Mutating a minibinder against a Ground-like domain-containing protein

The target is a Ground-like domain-containing protein from Spirurina.

Target sequence: MRRPVVSATPASTTSTQTARKARGAVTISENKCNSIILEDLLTKNINETDPVASKRAIHKAAQEQVNDAVIDIICSDAGFTYIVSTSEYCEAQKEKVICFIYKKP

Starting binder sequence: MEKIEIRPGEPHVIIEQELEGRKRRIILEAEETEDRVTLRIRYIEEDENGEPFEVEINFPLPKGSPYAIILRFDENGNLDIDIRRLQ

Predicted structure:
Amino acid sequence: MRRPVVSATPASTTSTQTARKARGAVTISENKCNSIILEDLLTKNINETDPVASKRAIHKAAQEQVNDAVIDIICSDAGFTYIVSTSEYCEAQKEKVICFIYKKP
Amino acid sequence: MEKIEIRPGEPHVIIEQELEGRKRRIILEAEETEDRVTLRIRYIEEDENGEPFEVEINFPLPKGSPYAIILRFDENGNLDIDIRRLQ
Repeated sequence: MRRPVVSATPASTTSTQTARKARGAVTISENKCNSIILEDLLTKNINETDPVASKRAIHKAAQEQVNDAVIDIICSDAGFTYIVSTSEYCEAQKEKVICFIYKKP
Repeated sequence: MEKIEIRPGEPHVIIEQELEGRKRRIILEAEETEDRVTLRIRYIEEDENGEPFEVEINFPLPKGSPYAIILRFDENGNLDIDIRRLQ
């Protein structure tokens, strides 16, 4: 059995690093979402208690509804920021689960 | 499963592969502040012409708890990132 798990223990595996400010999408847009199709995929498939199940469900729905592009999906209940330059994207949240989806160019 | 030690300031290539003429890799590095460790995940993909596409995802994680991190490409070639608090 193989599970690709990376464990990070702050006390034993971290040391000094140059601080870097992280931010979400670089666009100036007031919206965290610029695609009605991607928004619908997120809002219909986010599982409010399970980021992994959310990502899996969104991917399955996307294979049926967005077949003209390769997409990536990040879901987490731990919070995250992102930097990506893409033409079509969407972020949505249900309870603690935040999902971000984008089309790869 | 292998455990990887991550030292701040040192990017660590987790996966590097070529699929269908596209080179891609996932790089992990850590940034430590007083109260948290921010994991920076960089996904870099180059098409067959060498044109780059890059995504940077940052997860600010509170200190004092262990996390399991999955970084891979799934069976469809899509980026798969999962971070779970272990306790």

All structures and binding outcomes described here are computed predictions, not measurements.

Suppose you are deciding whether to order the Q17E/E54L/V55L/N78R mutant. Is it predicted to bind better or worse than the starting binder?

Result: Better; predicted binding improves. The pose shifts, and on binder strand 5, L54 makes backbone hydrogen bonds to target S85, where E54 only grazed target I83 and V84. Binder L55 keeps the valine's contacts with target V84 and Y102, while R78 on strand 7 adds a hydrogen bond to its contact with target H59. Binder position 17 has no lasting contact, and E56 stops packing against target I83. The added hydrogen bonds may explain the gain, but no mutation can be credited alone. This mutant becomes the parent sequence, the best design so far, on which new mutants are built and judged.

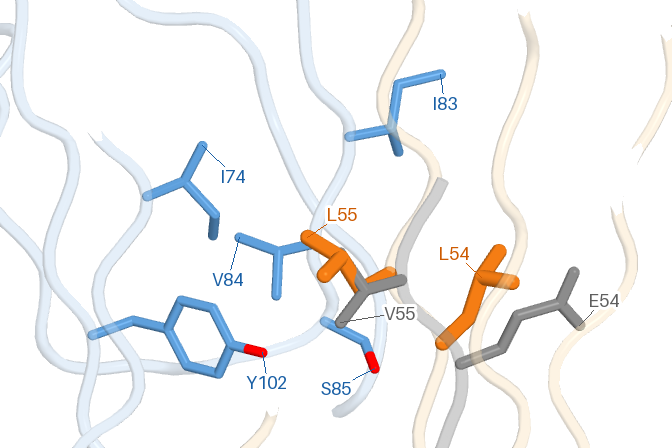
Binder mutations V55L/E54L are shown with old side chains in gray, new ones in orange, and target I74, I83, V84, S85 and Y102 in blue. Throughout, dashed lines are the polar contacts of just the one model drawn; the text counts only contacts that most of the models share.

If you try H12P/R22K in the parent sequence, what do you anticipate for binding?

Result: A steep predicted decline. The mutant cannot be placed reliably on the target. In the parent sequence, H12 is a loop residue with no stable target contact, and R22 on strand 3 lies near the like charge of target K104. Lysine keeps that charge, so the contacts do not explain the loss.

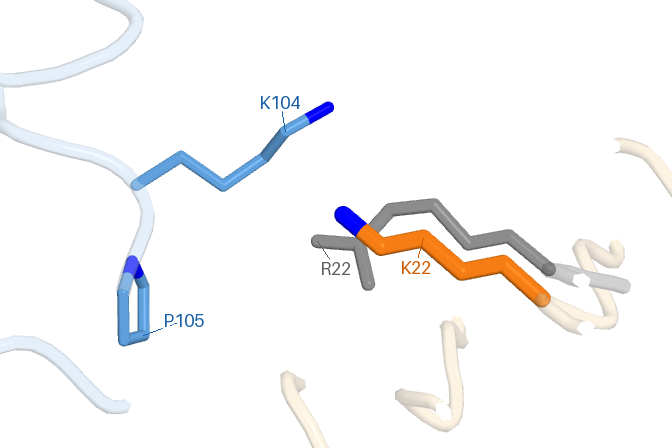
Binder R22K is shown with target K104 and P105.

How would you classify the effect of L54F/L79N on affinity: enhancing, neutral or detrimental?

Result: Detrimental, by prediction. In a shifted pose, binder F54 keeps the backbone bonds to target S85 and also rests against target I83, and binder N58 gains a hydrogen bond to target T81. On strand 7, binder N79 retains the backbone bond to target D72 but loses the leucine's packing there. That loss may outweigh the gains, although the mutations are not tested separately.

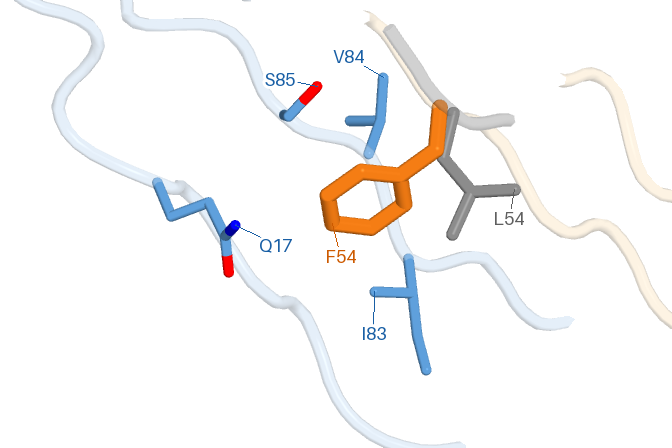
Binder L54F is shown with target I83, V84 and S85.

Weaker or stronger: the binder with L54N/R78K?

Result: Weaker, as modelled. Binder N54 still bonds to target S85, K78 still bonds to and leans on target H59, and N58 gains a hydrogen bond to target T81. These contacts offer no clear cause. One possibility is that asparagine suits a strand less well than leucine.

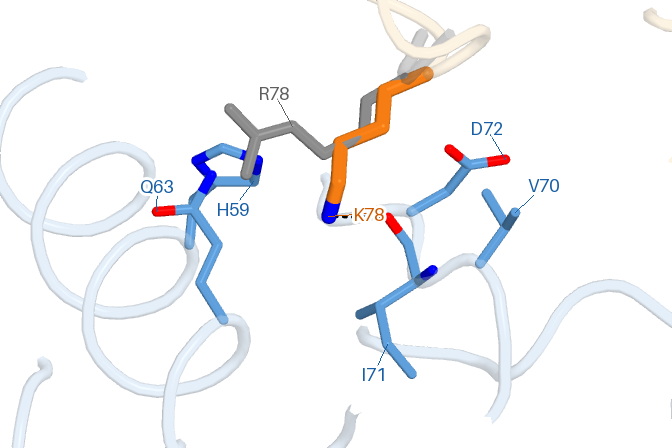
Binder R78K is shown with target H59, Q63, V70, I71 and D72.

Does the Y43F/F59A mutant hold on to the target more tightly?

Result: Seemingly not; its predicted grip loosens greatly. No dependable pose emerges. In the parent sequence, Y43 on strand 4 hydrogen bonds to target K104, and F59 on strand 5 lies against target F80. The mutations remove the tyrosine hydroxyl and the ring at 59, and either loss could be costly.

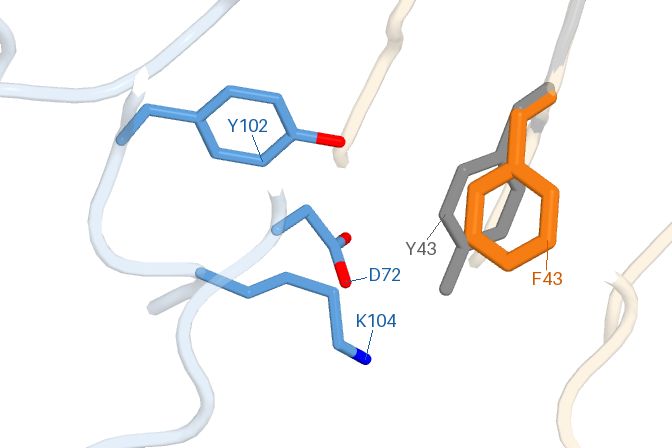
Binder Y43F is overlaid on the parent pose with target D72, Y102 and K104.

Before ordering I57F/N58S, would you expect it to bind better or worse than the parent sequence?

Result: Far worse; predicted binding drops. The bound arrangement becomes uncertain. Binder I57 on strand 5 normally fits against target I74 and F80, where a phenyl ring may be too bulky. Binder N58 pairs with target T81 through its backbone, which serine could in principle also do, but its share of the loss is unknown.

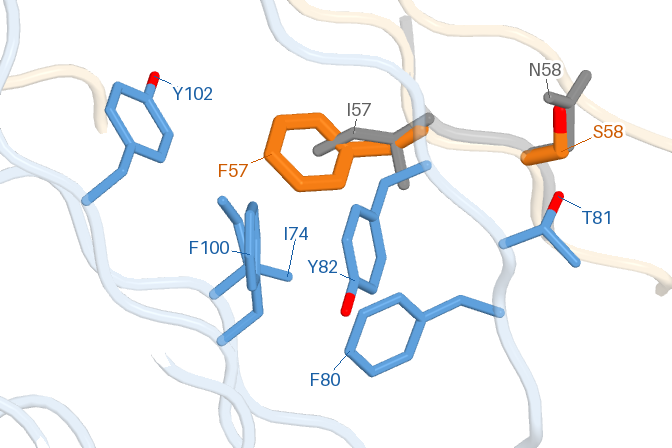
Binder I57F/N58S is overlaid on the parent pose with target I74, F80, T81 and Y82.

What outcome for binding would you anticipate from R22K/L55K?

Result: A large computed decline. No convincing complex forms in the model. Lysine at binder position 55 would put a charge where leucine meets the hydrophobic side chains of target V84 and Y102, a plausible penalty. However, R22K also appears in an earlier mutant that fares badly, so it may contribute.

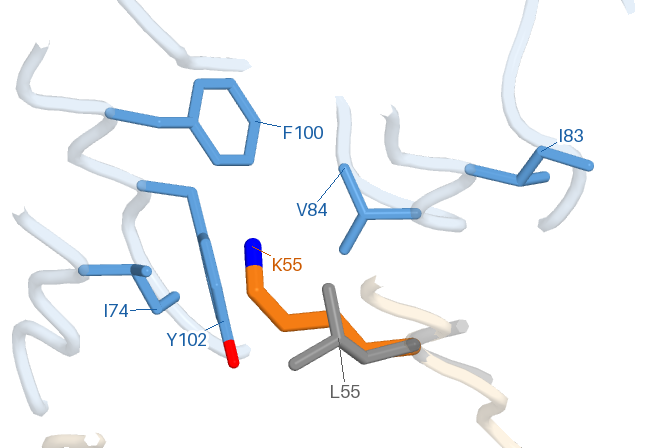
Binder L55K is overlaid on the parent pose with target I74, V84, F100 and Y102.

Is F53Y/L55I/N58Q/I81L enhancing, neutral or detrimental for affinity?

Result: Strongly detrimental in the prediction. The mutant has no trustworthy pose. In the parent sequence, F53 on strand 5 nestles among target V84, S85, Y102, K104 and P105, and L55 shares V84 and Y102. An added hydroxyl or altered branching may fit this patch poorly. Binder N58 pairs with target T81 and I81 only brushes target K55 and I74, but their mutations cannot be ruled out.

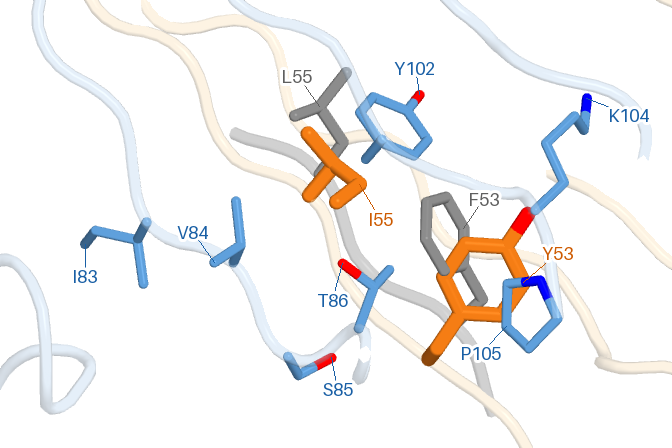
Binder F53Y/L55I is shown with target V84, S85, Y102, K104 and P105.

Is the binder weaker or stronger with P66R/I81L?

Result: Stronger, by prediction. On strand 7, binder L81 now packs against target I74, which isoleucine scarcely reached, and N58 gains a hydrogen bond to target T81. Binder loop position 66 has no steady contact before or after. A better hydrophobic fit at 81 is a reasonable inference, though P66R may help indirectly. Both mutations join the parent sequence.

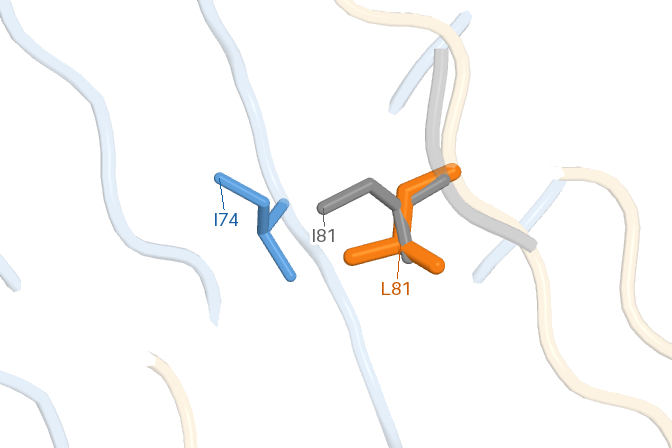
Binder I81L is shown with target I74, the old binder overlaid on the new pose.

Does F53V/E56I/P60K/L71Y give the binder a tighter hold?

Result: Seemingly not; the modelled grip is much looser. Its placement is unresolved. Valine at binder position 53 would cover less of target V84, Y102, K104 and P105 than phenylalanine does. The other mutations cloud that explanation: binder E56 pairs with the backbone of target I83, P60 skims target A78, G79 and F80, and L71, without a stable target contact, may support the binder's fold.

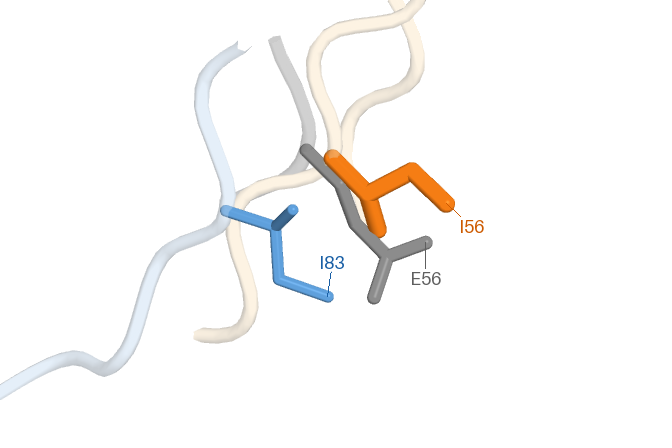
Binder E56I is overlaid on the parent pose with target I83.

If you order I70V/L71Q, should you expect better or worse binding than from the parent sequence?

Result: Much worse; computed binding drops. Neither position on binder strand 6 holds a target contact before or after. Yet the pose shifts, binder N58 loses its added hydrogen bond to target T81, and L79 loses its backbone bond to target D72. Smaller or more polar side chains here may disturb the fold that positions the contacting strands.

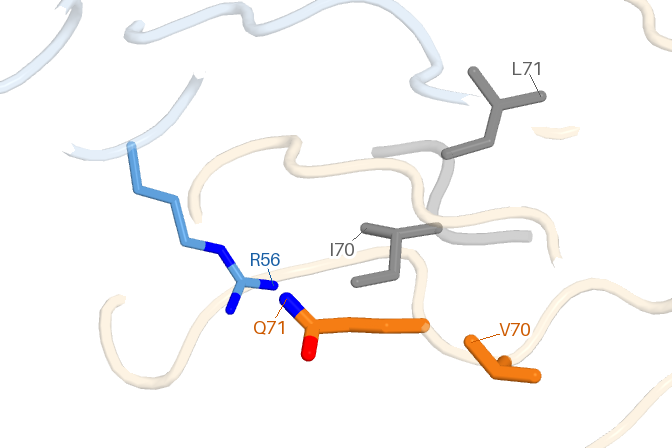
Binder L71Q/I70V is shown with target R56, the old binder overlaid on the new pose.

What do you anticipate if the binder carries I14Q/I15R?

Result: A sharp decline in predicted binding. These strand 2 positions have no lasting target contact in either form. The pose moves and binder R78 even gains packing against target V70 and I71, so the contacts do not account for the drop. Replacing isoleucines with polar residues may unsettle the binder's own sheet.

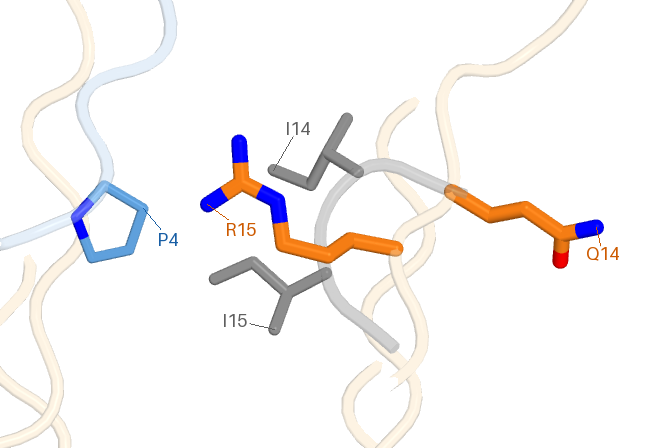
Binder I14Q/I15R is shown with target P4, the old binder overlaid on the new pose.

Would you call E56S/I57M/R78Y/L79I enhancing, neutral or detrimental?

Result: Highly detrimental to predicted affinity. No reliable pose is found. In the parent sequence, E56 and I57 on strand 5 engage target I83, I74 and F80, while R78 and L79 on strand 7 engage target H59 and D72. Reshaping both strands together may spoil their fit, but the responsible mutation cannot be singled out.

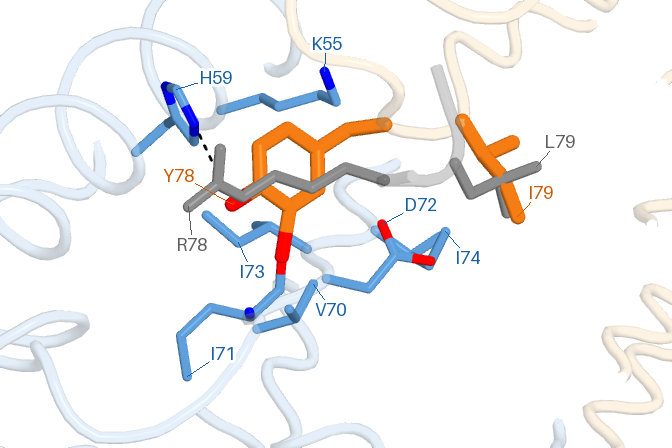
Binder R78Y/L79I is shown with target K55, H59, I71, D72 and I74.

Weaker or stronger: the Y43H/E46S/F59L/D80N mutant?

Result: Far weaker, as computed. Its position on the target is uncertain. Neutral asparagine cannot keep the salt bridge from binder D80 to target K55. Histidine at binder position 43 may fall short of target K104, and leucine at 59 gives up the aromatic pairing with target F80. Any of these could matter, whereas binder E46 has no stable contact to lose.

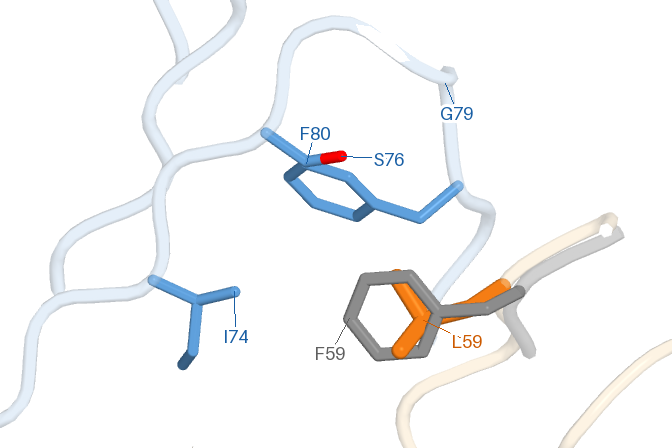
Binder F59L is overlaid on the parent pose with target I74, S76, G79 and F80.

Does the I15Q/F53M/L71Y/R78Y mutant grip the target more firmly?

Result: Seemingly not; its predicted hold weakens greatly. The model settles on no clear pose. The binder loses the F53 ring that lies against target V84 and Y102, along with the arginine beside target H59. Binder I15 and L71 lack steady target contacts, but earlier mutants that replace them also fare badly, so damage to the fold is possible too.

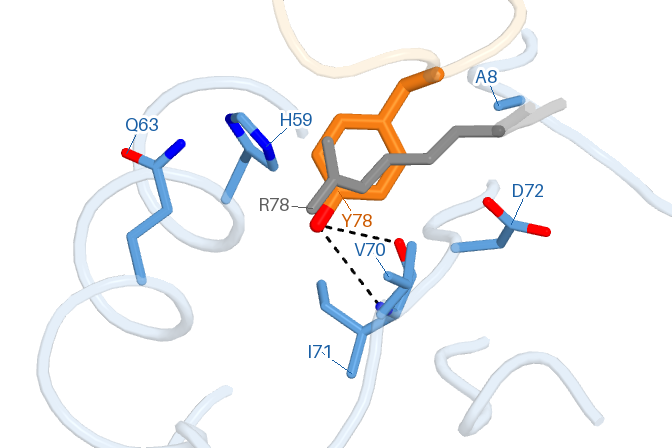
Binder R78Y is shown with target H59, Q63, V70, I71 and D72.

You are considering an order for E2I/H12F/L55E/F59Y. Is it likely to bind better or worse than the parent sequence?

Result: Far worse; modelled binding falls. The binder adopts a different pose. Its E55 lies against target I83 instead of V84 and Y102, and Y59 loses the phenylalanine's contact with target F80. Binder positions 2 and 12 remain without stable contacts. As with lysine, a charge at 55 appears ill suited to the hydrophobic patch, though it is not tested alone.

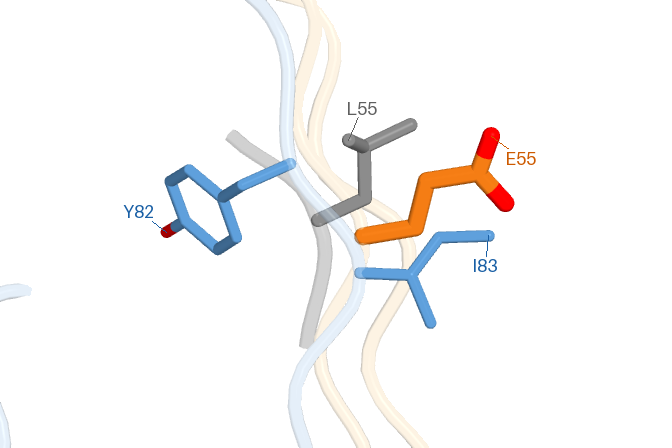
Binder L55E is shown with target Y82 and I83, the old binder overlaid on the new pose.

If you try P60M/L79W, what should happen to binding?

Result: A large predicted decline. In a shifted pose, binder M60 pairs with the backbone of target G79 and packs against G79 and F80, which proline only skimmed. Binder F59 also reaches target I74 and S76. However, W79 loses the backbone bond and most of the contact with target D72, and L54 loses its bonds to target S85. Gains at one end of strand 5 apparently fail to offset losses at the other end and on strand 7.

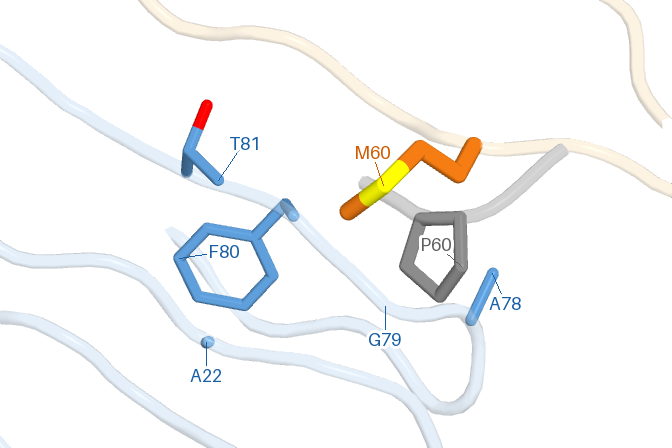
Binder P60M is shown with target A78, G79, F80 and T81.

How would you classify H12P/E20P: enhancing, neutral or detrimental?

Result: Enhancing, by prediction. Neither loop position has a steady target contact before or after. Elsewhere, target K104 gains a hydrogen bond to the backbone of binder G77 and loses its salt bridge with binder E45. Proline restricts backbone motion and may stiffen the loops, though the contacts do not establish this. The result also casts suspicion on R22K in the earlier H12P/R22K mutant, albeit in a different background. Both prolines enter the parent sequence.

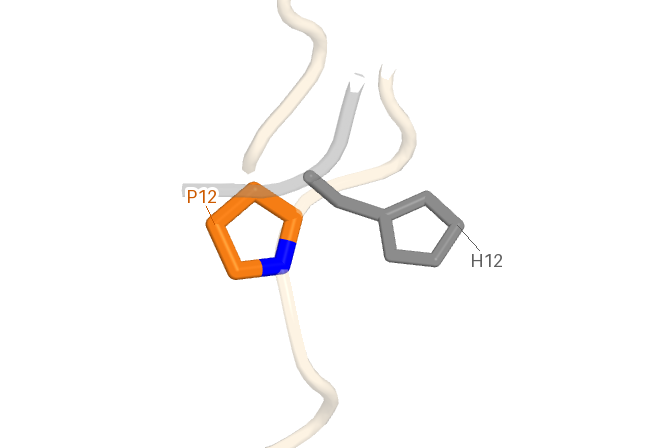
Binder H12P is shown with the old binder overlaid on the new pose and no target residue near enough to draw.

Does L55W/N58I make the binder weaker or stronger?

Result: Much weaker in the prediction. No credible pose remains. Tryptophan is hydrophobic but may be too large for the place binder L55 occupies against target V84 and Y102. Isoleucine at binder position 58 could keep the backbone pairing with target T81, but its side chain cannot hydrogen bond. Either mutation may be responsible.

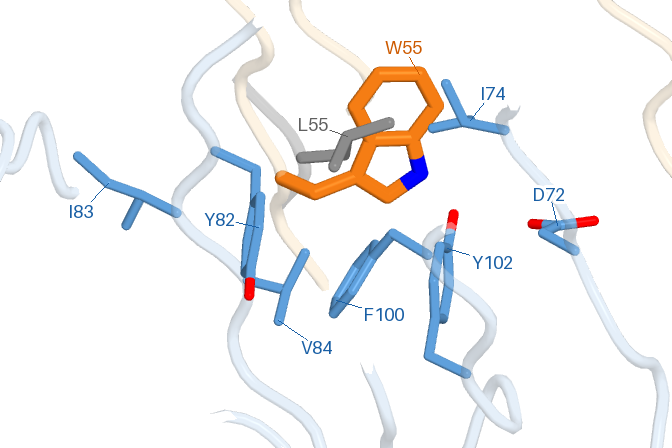
Binder L55W is shown with target I74, Y82, V84, F100 and Y102.

The best design overall carries H12P/Q17E/E20P/E54L/V55L/P66R/N78R/I81L. It is predicted to bind far better than the starting binder, and its interface is modelled with confidence.

Final binder sequence: MEKIEIRPGEPPVIIEEELPGRKRRIILEAEETEDRVTLRIRYIEEDENGEPFLLEINFPLPKGSRYAIILRFDENGRLDLDIRRLQ

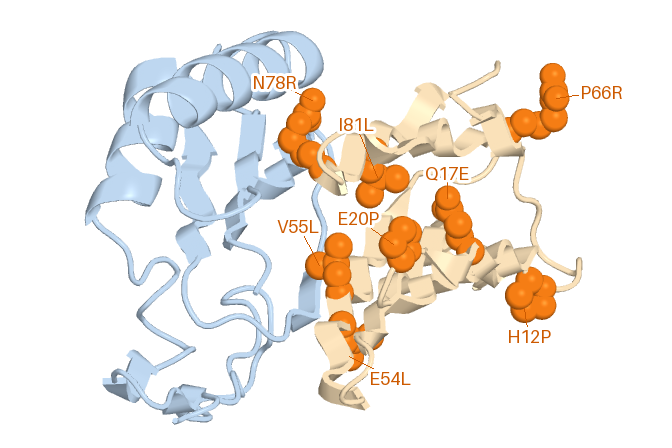
The final complex is shown with the target in pale blue, the binder in pale orange and side chains that differ from the start as orange spheres.

The predictions favor a binder whose strand 5 pairs with the target's backbone, through L54, E56 and N58 to target S85, I83 and T81. Between and beside these, they favor hydrophobic side chains of closely matched size: phenylalanine at 53 and leucine at 55 against target V84 and Y102, isoleucine at 57 against target I74, F80 and Y82, and phenylalanine at 59 against target S76 and F80.

On binder strand 7, they favor arginine at 78 for target H59, leucines at 79 and 81 with backbone bonds to target D72 and K55, and aspartates at 80 and 82 to salt bridge with target K55. Binder Y43 and the G77 backbone hydrogen bond to target K104.

Because every mutant combines mutations, these preferences are inferences. With that limit, the predictions argue against charge or great bulk at binder position 55, large rings at 57 and 79, replacing the aromatics at 43, 53 and 59, and polar substitutions at I14, I15 and L71, which may support the interface without contacting the target.